Our target is a Roadblock/LAMTOR2 domain-containing protein from the Asgard archaea. The site we are looking at combines one face of a helix with neighbouring strands and loops.

The target sequence: MVEDINKTVVRQVGAVRKDMARRTVNMVDKAKIEKIVADVMAANADIQGIVVCDAKGNVIFGHTITGDVKHAEVAKLAVKIAANSAQLVSGLDQGGLKEVTIASEKGLVVILGDVELVLAGIAGETAREAMGLIRIALRRALLNMVAD

The starting design, a 72-residue helical minibinder: SKEDKALAFALYVALKHGEYDAARKHARRLKHVSAKRVKAAVRKLIVMEEAPPKLGRKIERTLAEILKERDQ

On the target, the helix presents Ala31, Glu34, Lys35, Val37, Ala38, Asp39, Met41 and Ala42. The strands contribute Gln48, Phe61, Gly62 and His63, and the loops add Ala45 and Ile65. The binder lays its first helix along this surface.

Every structure and outcome here is computed, and none has been checked by experiment. We compare each variant with the reference, meaning the best design so far, beginning with the starting design.

## Lys16→Ile

We begin in the binder's first helix with Lys16→Ile, and computed binding goes down sharply. Lys16 lies against the target's Glu34 and forms a salt bridge with it. Isoleucine is shorter, branched and uncharged, so losing that pairing is a plausible cause. The variant cannot be placed reliably on the target, and we keep lysine.

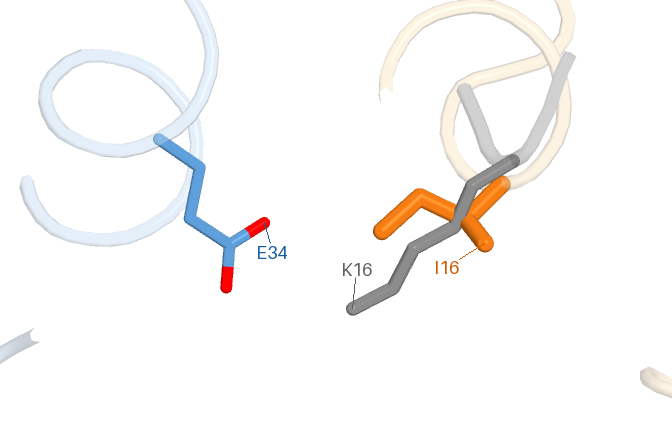
Lys16→Ile beside the target's Glu34, with the old side chain in gray, the new one in orange and target residues in blue. In every panel, a dashed line is a polar contact in that particular model; a bond that most other predictions lack is treated as absent in the text.

## His17→Tyr

Next door, His17→Tyr is predicted to boost binding. Histidine rests against the target's Ala31 and Lys35 and hydrogen-bonds to Glu34. Tyrosine does all of this and also packs against Glu34, suggesting that the larger ring covers the target helix better while still offering a polar group. This variant becomes the reference.

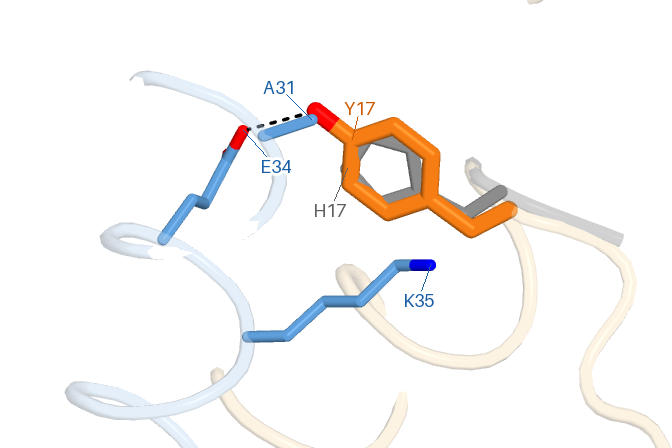
His17→Tyr with the target's Ala31, Glu34 and Lys35.

## Glu19→Gln

In the loop after the binder's first helix, Glu19→Gln ranks worse. Glutamate leans on the target's Lys35 and makes a salt bridge, whereas glutamine only grazes that lysine. The side chains are nearly the same size, which points to the missing negative charge. Glu19 stays.

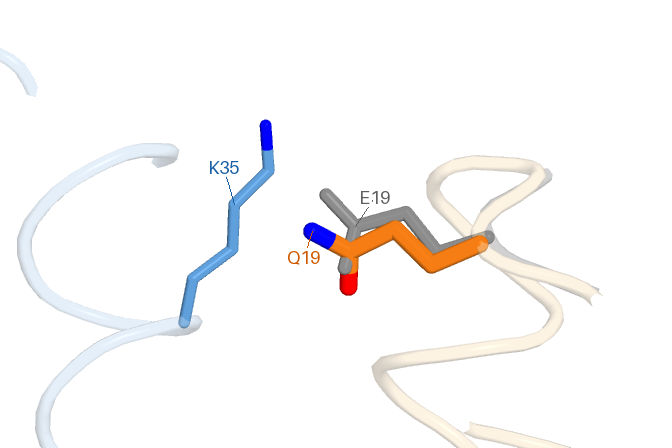
Glu19→Gln next to the target's Lys35.

## Val13→Asn

Back in the first helix, Val13→Asn underperforms badly in silico. Valine nestles among the target's Glu34, Lys35 and Ala38, where the alanine and the carbon stems of the charged residues offer a nonpolar surface. Asparagine yields no trustworthy bound structure, perhaps because its amide is costly to take out of water here. We keep valine.

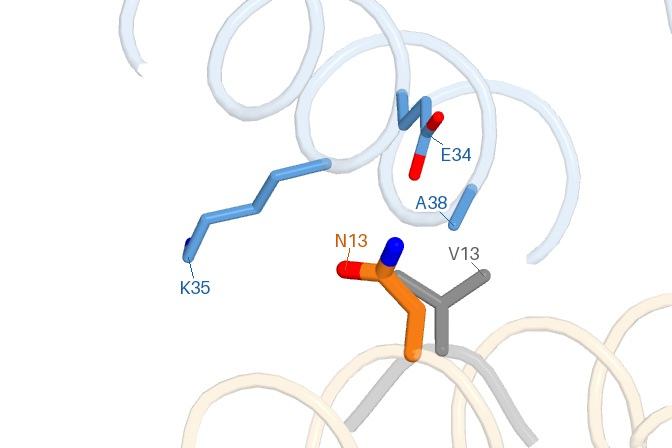
Val13→Asn among the target's Glu34, Lys35 and Ala38.

## Tyr17→Val

Tyr17→Val is expected to reduce affinity greatly. Tyrosine reaches the target's Ala31, Glu34 and Lys35, with a hydrogen bond to Glu34, while valine holds no lasting contact. The binder's Lys16 and Glu19 also lose their packing against Glu34 and Lys35, respectively. The ring therefore seems to steady its neighbours as well, and it stays.

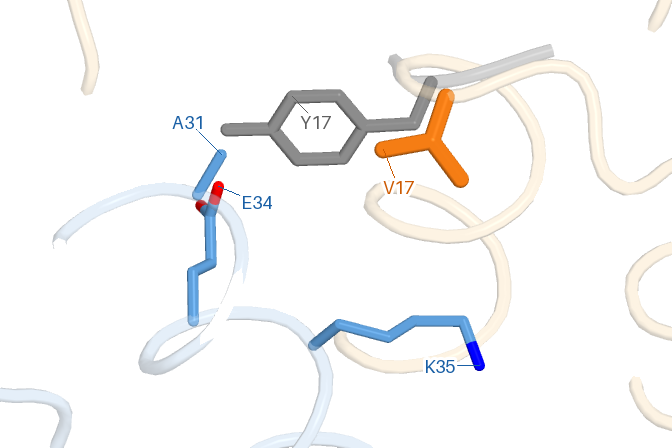
Tyr17→Val shown with Ala31, Glu34 and Lys35 of the target.

## Lys16→His

With Lys16→His, the design ranks far worse. The reference has a salt bridge from this lysine to the target's Glu34, while the variant has no dependable placement. Histidine is polar, but shorter and mostly neutral at physiological pH. Taken with isoleucine, it suggests that this position needs reach, positive charge or both, so Lys16 remains.

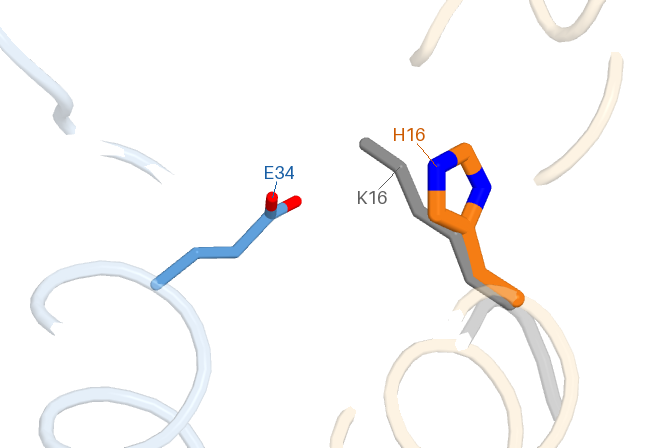
Lys16→His beside the target's Glu34.

## Glu49→His

Now we move to the binder's third helix, where Glu49→His outperforms the reference in silico. Glutamate puts a negative charge near the target's Glu34. Histidine removes it, settles against the target's Phe61 and His63, and hydrogen-bonds to His63. Both the relief of repulsion and the new contacts may help.

Elsewhere, the binder's Glu3 leaves the target's Ala45, and the binder's Arg29 loses its hydrogen bond to the target backbone at Ala42. Even so, we carry His49 forward alongside Tyr17.

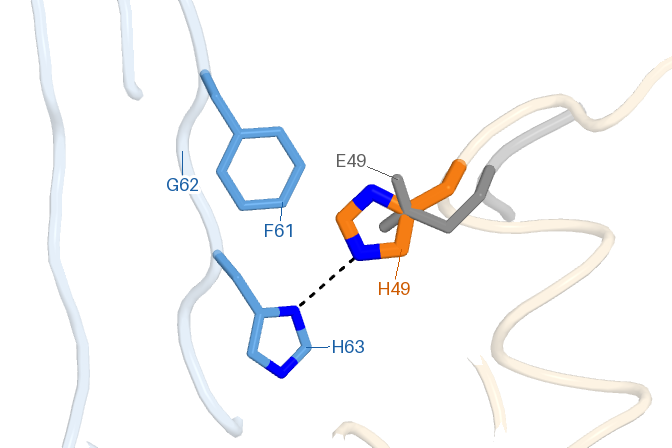
Glu49→His with the target's Phe61, Gly62 and His63.

## Lys5→Met

Near the binder's N-terminus, Lys5→Met leaves computed binding about level. Both side chains lie against the target's Ile65, so a long carbon chain appears to serve with or without a charge. The binder's Glu3 regains the target's Ala45, to no clear benefit, and the reference keeps lysine.

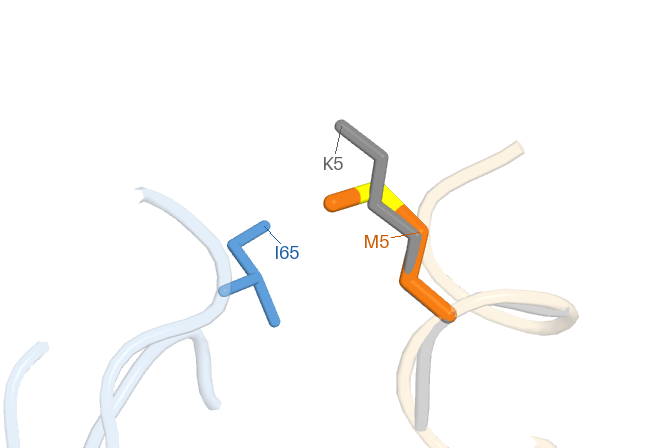
Lys5→Met alongside the target's Ile65.

## Val13→Ala

Val13→Ala is predicted to diminish binding severely. Where valine fills the space among the target's Glu34, Lys35 and Ala38, alanine just brushes Ala38. Set this beside the asparagine variant, and the position seems to need both nonpolar character and enough bulk to span the gap. Valine is retained.

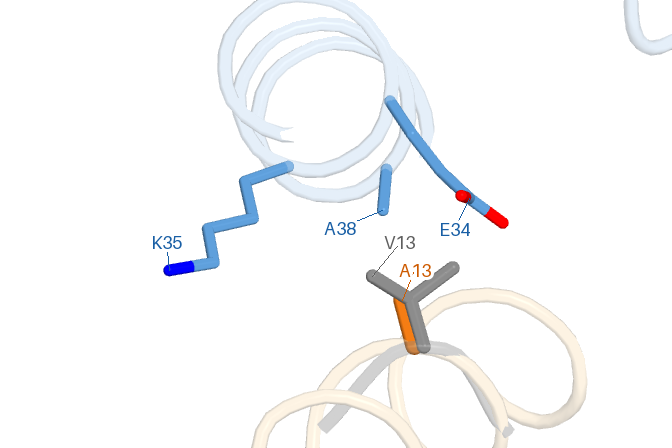
Val13→Ala with the target's Glu34, Lys35 and Ala38.

## Phe9→Ser

One helical turn earlier, Phe9→Ser sends computed binding steeply down. The phenyl ring spans Val37 and Ala38 on the target helix and Phe61 and His63 on the adjacent strand. Serine is small and polar and would presumably leave that space empty, although its modelled complex is too uncertain to show this. Phe9 stays.

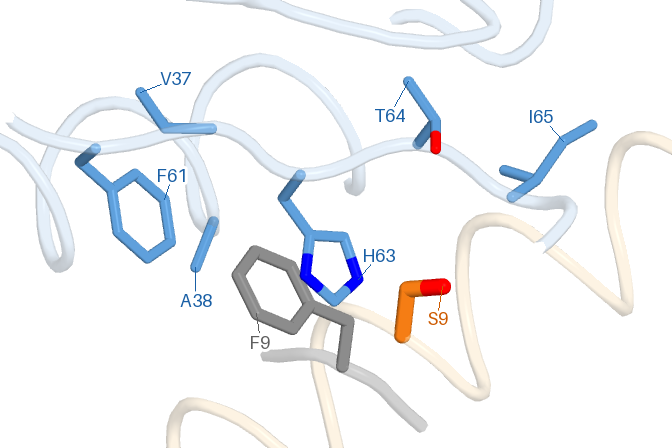
Phe9→Ser amid the target's Val37, Ala38, Phe61, His63, Thr64 and Ile65.

## Phe9→Leu

At the same position, Phe9→Leu also ranks far worse. Leucine keeps contact with the target's Ala38 and His63 but misses Val37 and Phe61. The binder's Lys16 stops packing against the target's Glu34, while the binder's Glu3 picks up the target's Ala45. Being hydrophobic is apparently not enough without the reach and flat face of the ring, which we keep.

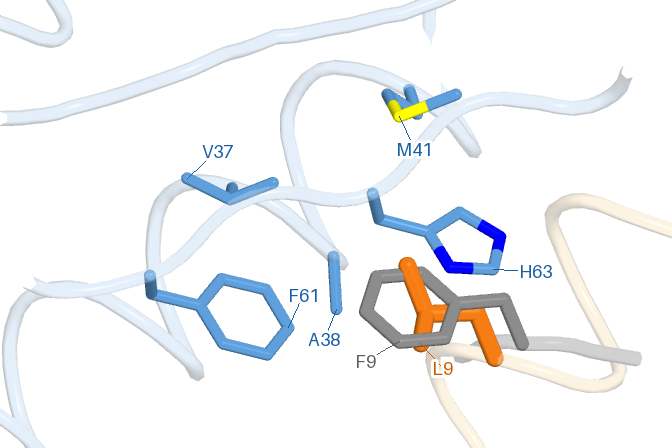
Phe9→Leu with the target's Val37, Ala38, Met41, Phe61 and His63.

## Leu45→Asn

In the binder's third helix, Leu45→Asn is expected to enhance affinity. The local contacts don't explain why, since either residue only skims the target's His63. Farther away, the binder's Glu3 and Leu7 now meet the target's Ala45 and Ala42, respectively, and the binder's Arg29 recovers its hydrogen bond to the Ala42 backbone. The binder may be sitting a little differently. Asn45 joins the reference.

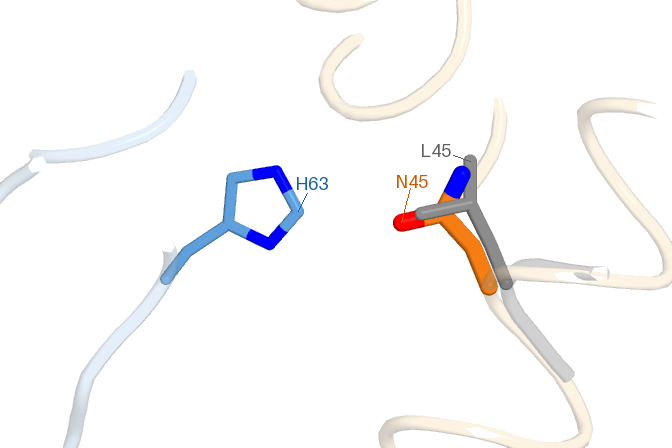
Leu45→Asn near the target's His63.

## Ala6→Ser

The variant carrying Ala6→Ser, in the first helix, ranks about the same as the reference. Alanine sits against the target's Met41, and so does serine. There seems to be room for a hydroxyl but little to gain from one, so we continue with alanine.

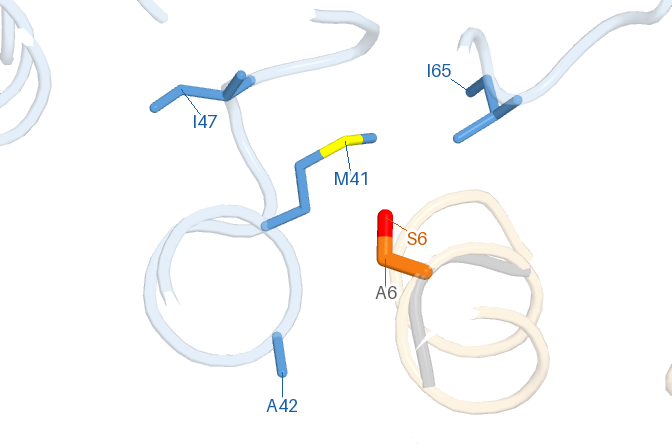
Ala6→Ser with the target's Met41, Ala42, Ile47 and Ile65.

## His49→Glu

His49→Glu restores the starting residue, and it underperforms in silico. The packing against the target's Phe61 and His63 disappears, along with the hydrogen bond to His63, and a negative charge again sits near the target's Glu34. The preference for histidine thus holds with Asn45 in the binder, and His49 stays.

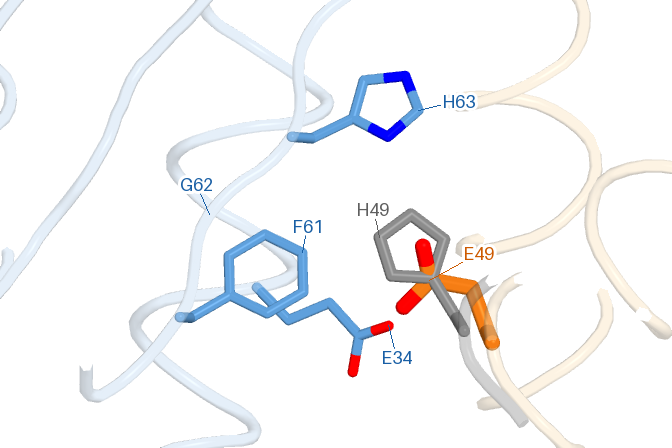
His49→Glu with the target's Glu34, Phe61, Gly62 and His63.

## Glu19→Asp

In the binder's loop, Glu19→Asp makes little difference to predicted binding. Glutamate has a salt bridge to the target's Lys35, yet the shorter aspartate does about as well with no persistent contact. Recall that neutral glutamine ranks worse, albeit against an earlier reference. A negative charge in the vicinity may matter more than the bridge itself. The reference keeps glutamate.

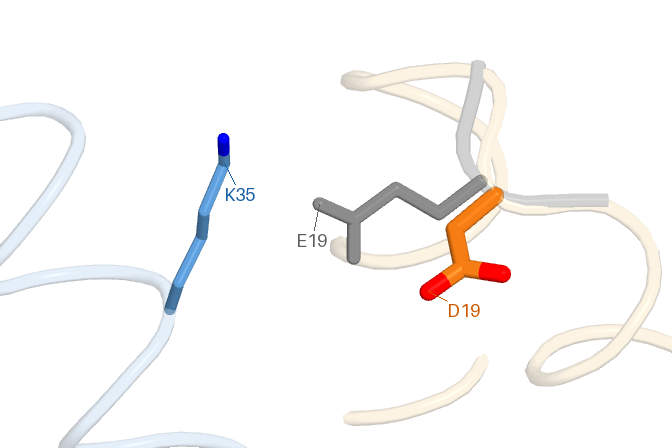
Glu19→Asp next to the target's Lys35.

## Ala22→Lys

With Ala22→Lys, in the binder's second helix, computed binding goes up. Alanine makes no consistent contact, but lysine reaches across to form a salt bridge with the target's Asp39. The gain probably comes from pairing with this acidic residue on the target helix. We take Lys22 into the reference.

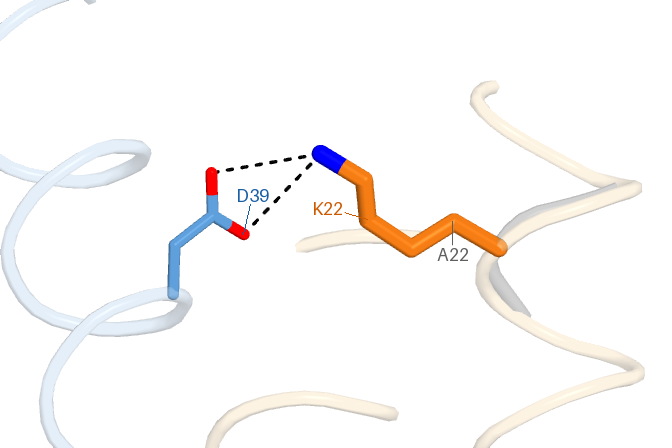
Ala22→Lys and the target's Asp39.

## Phe9→Asp

Phe9→Asp is predicted to diminish binding by a wide margin. In this reference the ring touches the target's Val37, Ala38, Met41, Phe61 and His63. Aspartate retains only His63, to which it hydrogen-bonds. The binder's Leu7, Lys16 and His49 also lose their packing against the target's Ala42, Glu34 and Phe61, respectively, though the binder's Lys22 gains packing with the target's Asp39. A hydrogen bond seems poor compensation for putting a charge in a largely nonpolar space, and we keep phenylalanine.

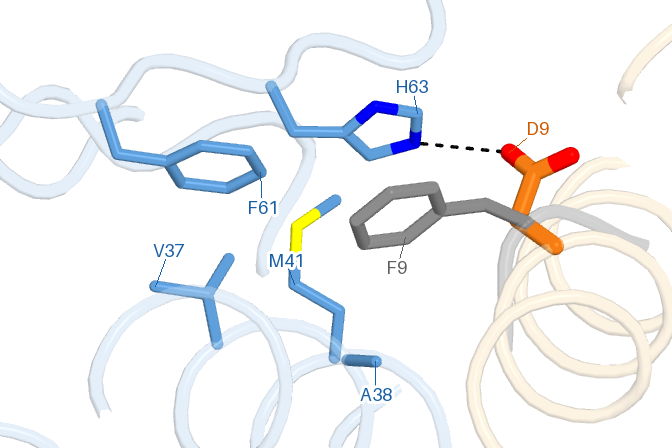
Phe9→Asp among the target's Val37, Ala38, Met41, Phe61 and His63.

## The best design and what the target wants

The best design overall carries His17→Tyr/Ala22→Lys/Leu45→Asn/Glu49→His. It ranks far better than the starting design, and its interface is predicted with confidence.

Its sequence: SKEDKALAFALYVALKYGEYDKARKHARRLKHVSAKRVKAAVRKNIVMHEAPPKLGRKIERTLAEILKERDQ

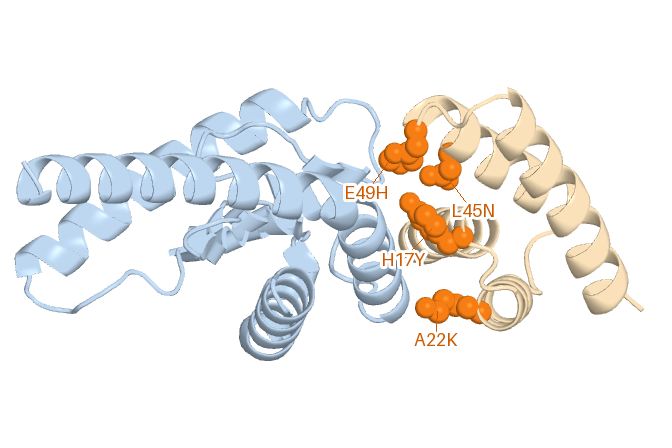
The whole final complex, with the target in pale blue, the binder in pale orange and the side chains that differ from the start as orange spheres.

So what do the predictions favor? The interface rests on binder positions 9, 13, 16 and 17, along one face of the first helix. Position 9 does best with a phenyl ring spanning the target's helix and strand, and position 13 with a nonpolar side chain of valine's bulk. Position 16 favors a long, positive lysine facing the target's Glu34. Position 17 favors a ring that can also hydrogen-bond, with tyrosine ahead of histidine.

Around that core, the predictions favor a lysine at binder position 22 for the target's Asp39, an acidic residue at 19 near the target's Lys35, and a histidine at 49 against the target's Phe61 and His63. Asparagine is preferred to leucine at binder position 45, for reasons that remain unclear, while positions 5 and 6 tolerate methionine and serine, respectively.

For predicted binding, the things to avoid in the binder are shrinking the side chains at 9, 13 or 17, making 9 or 13 polar, removing the charges at 16 or 19, and placing an acid at 49, close to the target's Glu34.